# Side-chain swaps in a nanobody against ribosomal protein bL27

The target is bL27, a protein of the large subunit of the bacterial ribosome. Its site here is a surface of β-strands and flanking loops, where hydrophobic side chains lie beside several lysines.

Target sequence: MAHKKAGGASAQQKGNVAGKRLGIKVSGGSVVKPGQIIARQRGKTFLPGNNVGMGKDFTIYSLVNGIVAFVYATRRKKKINVVLSKQSQAA

Starting nanobody (VHH): QLQLVESGGGLVQAGGSLRLSCTASGSADLMGWFRQGPGKEREFVAYIETRDGSTYYADSVKGRFTISRDNAKNTLYLQMNSLKSEDTAVYYCAAMPLGGDQFNVWGKGTRVTVSS

Here is the predicted structure of the unmutated complex.
Amino acid sequence: MAHKKAGGASAQQKGNVAGKRLGIKVSGGSVVKPGQIIARQRGKTFLPGNNVGMGKDFTIYSLVNGIVAFVYATRRKKKINVVLSKQSQAA
Amino acid sequence: QLQLVESGGGLVQAGGSLRLSCTASGSADLMGWFRQGPGKEREFVAYIETRDGSTYYADSVKGRFTISRDNAKNTLYLQMNSLKSEDTAVYYCAAMPLGGDQFNVWGKGTRVTVSS
């Protein structure tokens, strides 16, 4: 049965601000997959590290399958890496 | 060059406990444990940030395993309690060297066998 959407005018979702809940969404040691959001932040509280991207809104997300790892990048800031459990240590 | 030497593996009955040790010859940003069970891919177990002591665990071991580090001895520990047959694996100590991006330094591993 097709549900006909009447209404829901042009104003629907157009000014919709994503419901941002700031903070760490995936803890260190947790498994992530490509595109998964790790942290939402207003600024660069955490820096993007290895295998991690950062959007224009400073959202930190994984680029690969792996494990979230926090490590100091500067004297006071941590970066978020995604590390591989399958490792590439051969030699 | 950073080197890692594990010890403490052995045979233990299900429900039992075992403590693994890993002595490091130098400094690292992160130190941790991984394991590889029979016919399985290597998986993460736990790691510790060496600067502030923060600890992190895989869901499968939370509440049963505790990672810790003795800074004076530069030794990493993994206390394993309530062991299950699924915990049978070769356990590897691993480190992310200072300024590194991945766990690039690995020990030779220590075998843990949990008998049912």

Residues are numbered sequentially along each chain, not by an antibody scheme. Every structure and outcome here is a computed prediction, and no binding has been measured. Each design makes one swap in the template, the best binder so far.

## 1. Y47A

Problem: Binder Tyr47 lies against target Gly28 and Ala69 and hydrogen-bonds to the target backbone at Phe70. What happens when it is cut back to alanine?

Solution: The result is a large predicted loss, so the starting design remains the template. The variant cannot be placed reliably on the target. Alanine has neither ring nor hydroxyl, and probably leaves both a gap and an unpartnered backbone group.

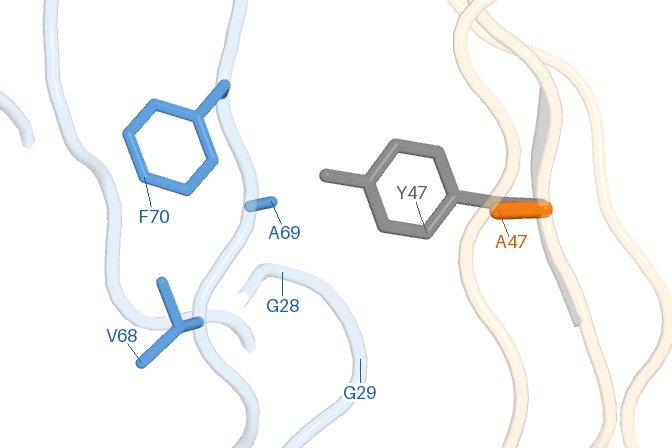
Y47A laid onto the template's pose, with the old side chain in gray, the new one in orange, and target residues including Gly28, Ala69 and Phe70 in blue. Only one of the repeated predictions is pictured each time, with dashes for its possible hydrogen bonds; some don't hold up in repeat predictions, and the text doesn't count them.

## 2. D101N

Problem: Binder Asp101 touches target Asn50, and its backbone hydrogen-bonds to target Asn81. How does a neutral amide of the same size compare?

Solution: This design is predicted to bind more tightly and becomes the template. Asn101 keeps those contacts and adds a hydrogen bond to target Lys79. The amide can donate hydrogen bonds as well as accept them, which may explain its advantage over the carboxylate.

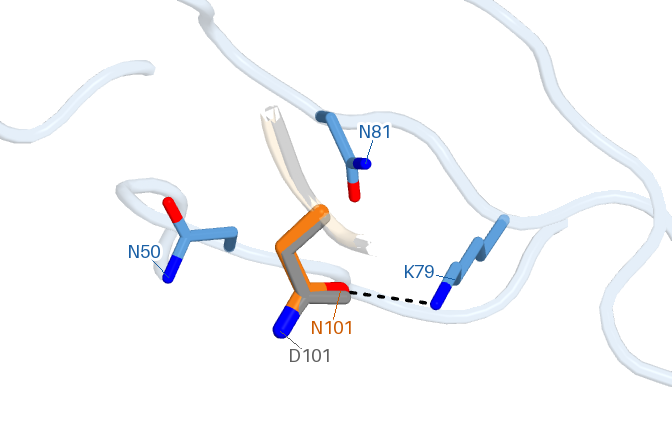
D101N beside target Asn50, Lys79 and Asn81.

## 3. R51S

Problem: Binder Arg51 rests on target Tyr72 and Arg75 and hydrogen-bonds to the target's loop backbone at Thr74 and Arg75. What does a small polar serine do here?

Solution: The design is predicted to bind much more weakly and is dropped. No dependable arrangement of the complex emerges. Serine is probably too short to cover the tyrosine or reach the loop.

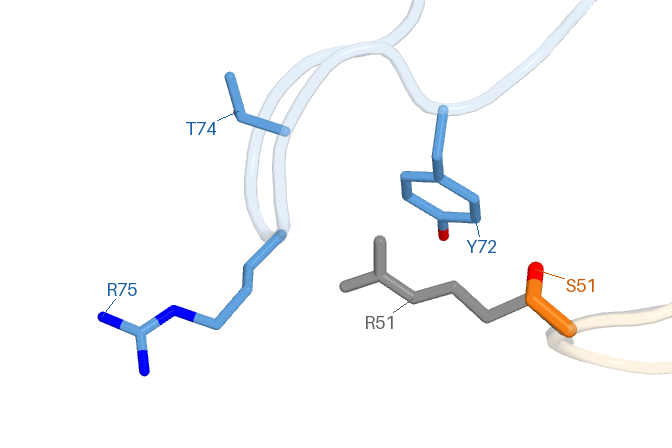
R51S with target Tyr72, Thr74 and Arg75.

## 4. N101K

Problem: Binder Asn101 touches target Asn50 and hydrogen-bonds to target Lys79 and, through its backbone, Asn81. How does a long, positive lysine fare?

Solution: It brings a predicted loss, and Asn101 stays. Lys101 keeps only the Asn50 contact, while binder Met96 also loses touch with target Val71. The missing hydrogen bonds are a likely cause, perhaps together with repulsion from target Lys79.

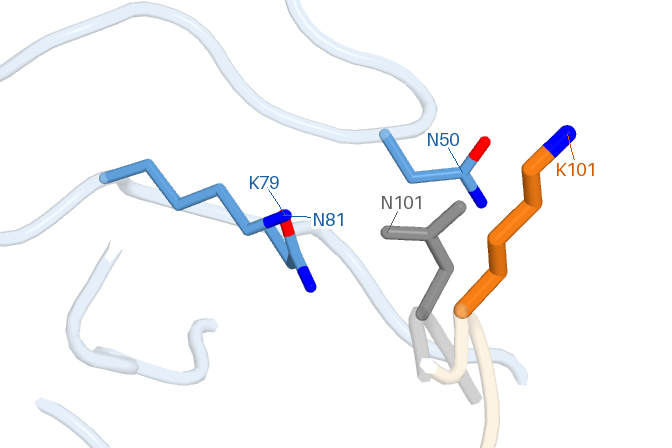
N101K near target Asn50, Lys79 and Asn81.

## 5. Y47L

Problem: In the template, binder Tyr47 sits against target Ala69 and hydrogen-bonds to the backbone of target Phe70. What follows from a swap to leucine, a sizeable hydrophobic residue?

Solution: A large predicted loss follows, and tyrosine is kept. The complex has no trustworthy geometry. Together with the alanine result, this suggests that the position needs the flat ring, the hydroxyl or both.

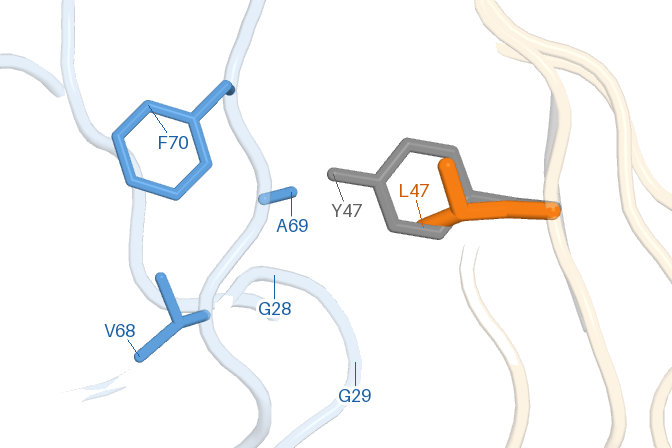
Y47L laid onto the template's pose, near target Gly28, Ala69 and Phe70.

## 6. M96I

Problem: Binder Met96 makes a hydrophobic contact with target Val71. Isoleucine is similarly nonpolar but branched. What is its effect?

Solution: The variant is predicted to bind much more weakly, leaving the template unchanged. Its position on the target is uncertain. Methionine's flexible chain may fit a space that isoleucine, which branches next to the backbone, cannot.

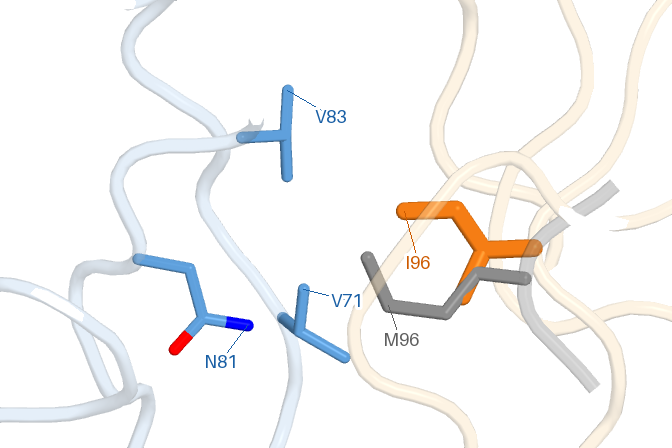
M96I with target Val71, Asn81 and Val83.

## 7. Q102M

Problem: Binder Gln102 lies against target Val83 in the template. How does methionine, similar in length but nonpolar, compare?

Solution: The swap is rejected with a large predicted loss. No reliable complex is found. The Val83 contact alone does not explain this, but in the starting design Gln102 also hydrogen-bonds to the target, so its amide may matter.

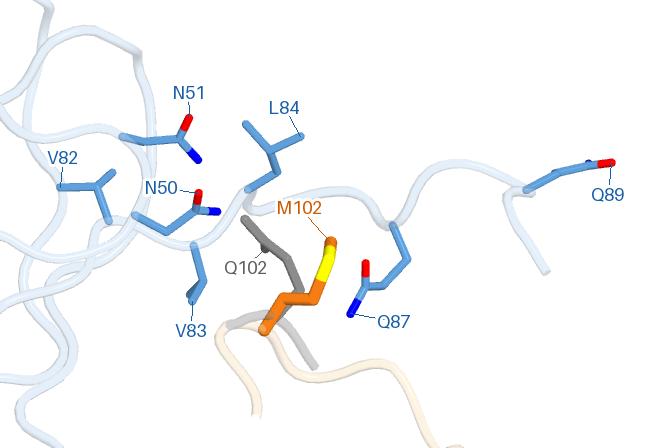
Q102M among target Asn50, Val82, Val83 and Leu84.

## 8. Y56Q

Problem: Binder Tyr56 covers target Gly28. What happens when a flexible, polar glutamine takes its place?

Solution: Predicted binding weakens sharply, and Tyr56 is retained. The binder cannot be positioned with confidence. Glycine leaves the target backbone exposed, and a flat ring probably covers that surface better than glutamine does.

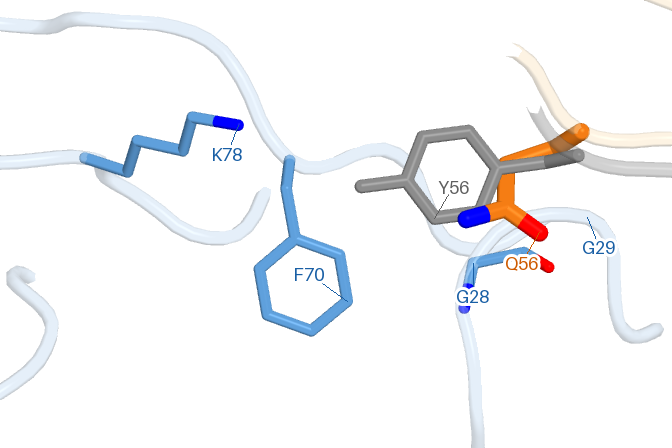
Y56Q beside target Gly28, Gly29, Phe70 and Lys78.

## 9. R51F

Problem: Binder Arg51 contacts target Tyr72 and hydrogen-bonds to the neighbouring loop. How does phenylalanine, which can stack with aromatic rings, fare?

Solution: The predicted loss is large, so arginine stays. Phe51 still touches Tyr72 but loses contact with target Thr74 and Arg75. Elsewhere, binder Phe34 now meets target Ser85, which apparently cannot make up for the lost loop hydrogen bonds.

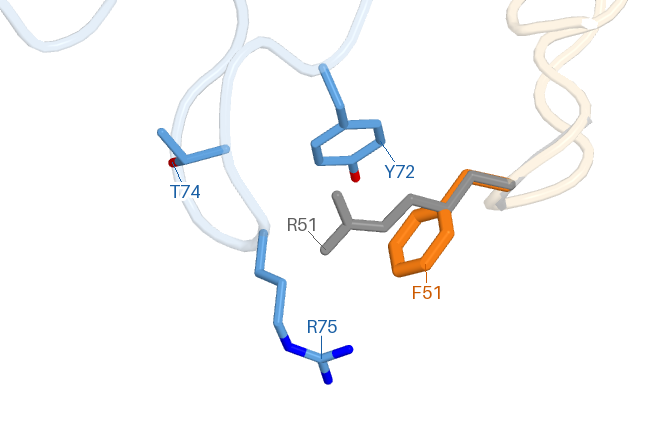
R51F near target Tyr72, Thr74 and Arg75.

## 10. R51I

Problem: Binder Arg51 spans target Tyr72 and the loop at Thr74 and Arg75. What does a compact, hydrophobic isoleucine do in its place?

Solution: This design is predicted to bind more weakly and is set aside. Ile51 keeps only the Tyr72 contact, again pointing to the loop hydrogen bonds as important. The contacts do not explain why it costs less than phenylalanine.

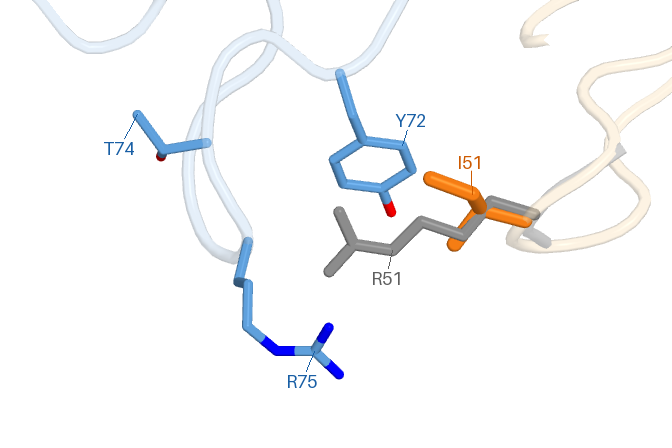
R51I beside target Tyr72, Thr74 and Arg75.

## 11. R51Y

Problem: Binder Arg51 combines contact with target Tyr72 and hydrogen bonds to the target backbone. What comes of tyrosine, with its ring and hydroxyl?

Solution: Tyrosine gives a large predicted loss and is not kept. No convincing binding geometry appears. A hydroxyl on a rigid ring probably cannot reproduce the hydrogen bonds that arginine donates from the end of a flexible chain.

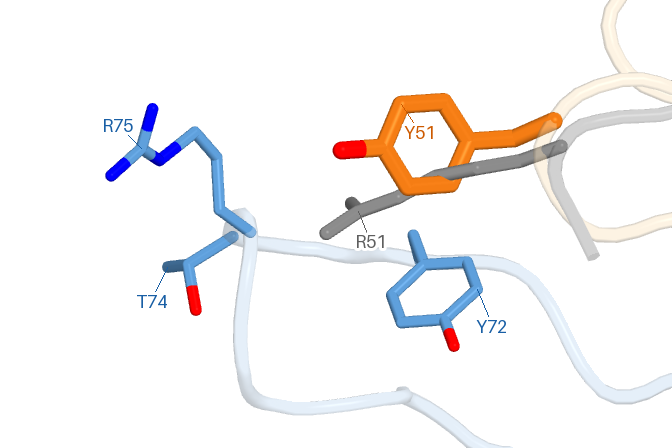
R51Y with target Tyr72, Thr74 and Arg75.

## 12. D29N

Problem: Binder Asp29 touches target Val71. What is the effect of removing its charge with asparagine?

Solution: Predicted binding is essentially unchanged, and the template keeps Asp29. Asn29 still touches Val71, a contact unlikely to need a charge. Binder Phe34 gains contact with target Ser85, and binder Arg42 hydrogen-bonds to the backbone of target Gln87. Binder Glu49 meets target Tyr72 but loses its salt bridge to target Lys78. These shifts may offset one another.

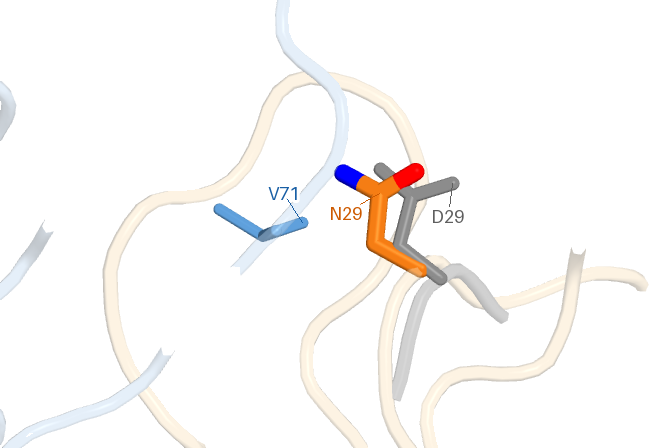
D29N next to target Val71.

## 13. N104M

Problem: Binder Asn104 has no consistent contact with the target. What happens with a longer, hydrophobic methionine?

Solution: The design is predicted to bind much more weakly and is discarded. It yields no reliable complex, and the contacts offer no explanation. One possibility is an effect on the shape of the binder loop carrying Asn101 and Gln102.

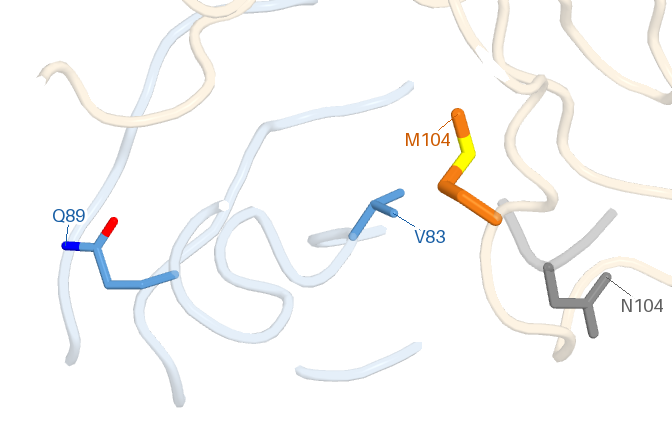
N104M with target Val83 and Gln89.

## 14. E49Y

Problem: Binder Glu49 rests against target Phe70 and forms a salt bridge with target Lys78. How does an aromatic tyrosine compare?

Solution: A large predicted loss leaves Glu49 in place. The variant's placement is unresolved. Tyrosine removes the negative charge facing Lys78 and adds bulk, and either change could be responsible.

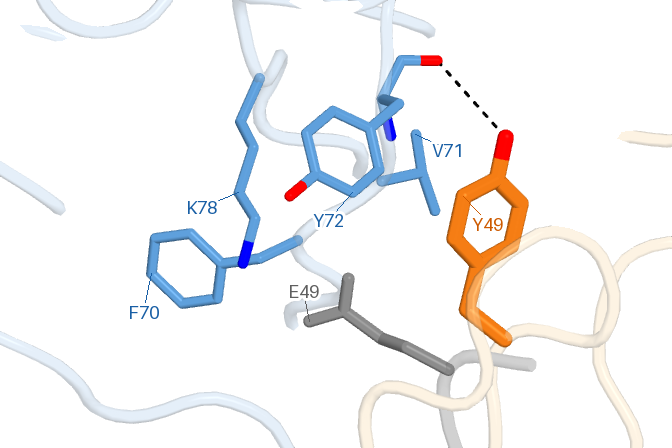
E49Y among target Phe70, Tyr72 and Lys78.

## 15. N104D

Problem: Binder Asn104 has no lasting partner on the target. What follows when aspartate keeps its shape but adds a negative charge?

Solution: There is a predicted gain, and N104D joins D101N in the template. Asp104 makes no persistent target contact either, so direct contacts do not explain the result. It may steady its own loop or be drawn to the positively charged target from a distance.

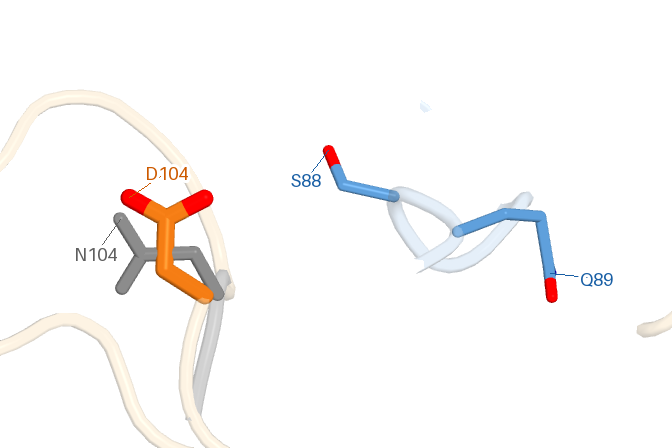
N104D with target Ser88 and Gln89.

## 16. E49T

Problem: Binder Glu49 still touches target Phe70 and pairs with target Lys78. What does a small, neutral threonine do here?

Solution: This variant is predicted to bind much more weakly, so the template stands. No well-defined complex results. Since small and large neutral residues both fare badly, the missing charge is a likelier cause than bulk alone.

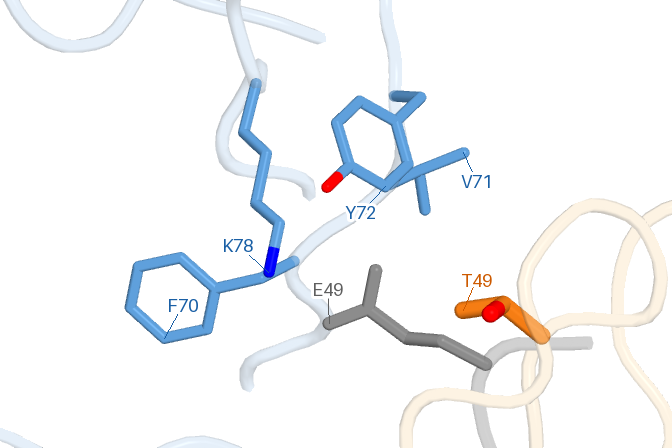
E49T near target Phe70, Tyr72 and Lys78.

## 17. Q102G

Problem: In the current template, binder Gln102 touches target Val83 and hydrogen-bonds to target Asn50 and the target backbone at Val82 and Leu84. What happens with glycine?

Solution: The swap causes a large predicted loss and is dropped. The binder has no dependable placement. Glycine removes the side chain and may loosen the loop. As methionine also fares badly, the amide is probably what this position needs.

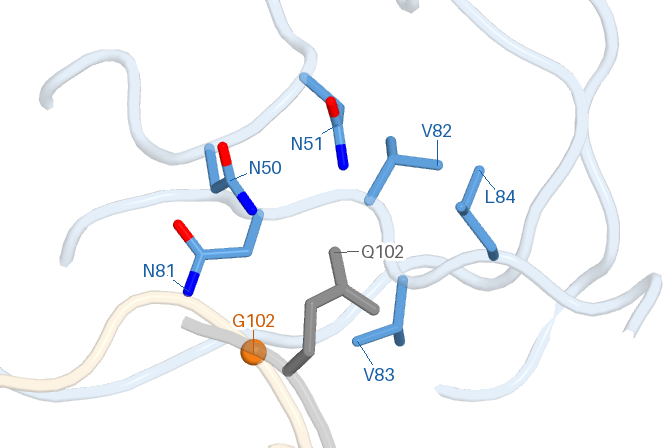
Q102G beside target Asn50, Val82, Val83 and Leu84.

## 18. E49D

Problem: Binder Glu49 contacts target Phe70 and makes a salt bridge to target Lys78. How does aspartate, one methylene shorter, compare?

Solution: The design is predicted to bind more tightly and becomes the template. Asp49 keeps the salt bridge and lies against target Tyr72 instead of Phe70. The shorter chain may hold the charge in place at a lower cost in flexibility.

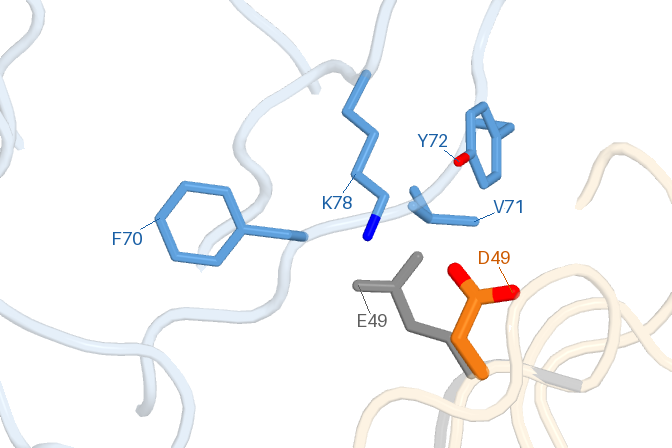
E49D with target Phe70, Tyr72 and Lys78.

## What the target wants from a binder

The best design carries E49D, D101N and N104D. Together they give a large predicted gain over the start, with a confidently modelled interface.

Final sequence: QLQLVESGGGLVQAGGSLRLSCTASGSADLMGWFRQGPGKEREFVAYIDTRDGSTYYADSVKGRFTISRDNAKNTLYLQMNSLKSEDTAVYYCAAMPLGGNQFDVWGKGTRVTVSS

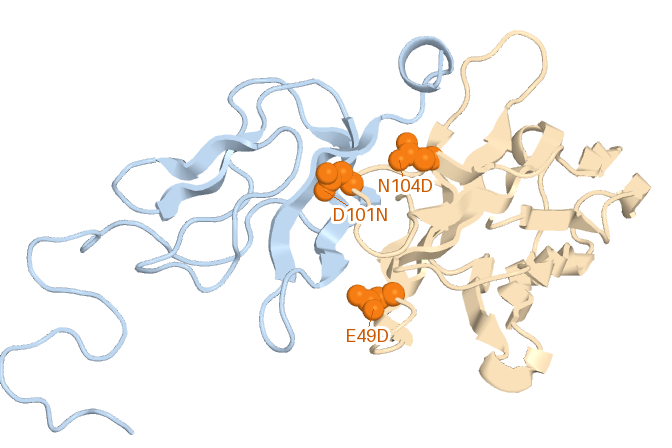
The whole final complex, with the target in pale blue, the binder in pale orange, and the side chains changed by E49D, D101N and N104D as orange spheres.

The predictions favor side chains that hydrogen-bond to the target's backbone: binder Tyr47 to target Phe70, binder Arg51 to target Thr74 and Arg75, and binder Gln102 to target Val82 and Leu84. They also favor a ring at binder position 56 over target Gly28, and a flexible methionine at binder position 96 against target Val71.

Charge preferences are local. In the binder, the best choices tested are a short acid at 49 facing target Lys78, a neutral asparagine at 101 beside target Lys79, and aspartate at 104 despite its lack of a direct partner. Binder Glu41 and Asp52 add salt bridges to target Lys86 and Lys78, and binder Leu30, Phe44 and Phe103 add hydrophobic contacts, though no swap tests these residues.

The predictions argue against shrinking the binder's backbone-binding side chains or making them hydrophobic. They also disfavor a neutral residue at binder position 49, glutamine at 56, isoleucine at 96, lysine at 101 and methionine at 104. What they favor are small adjustments of length or charge that leave the main hydrogen bonds intact.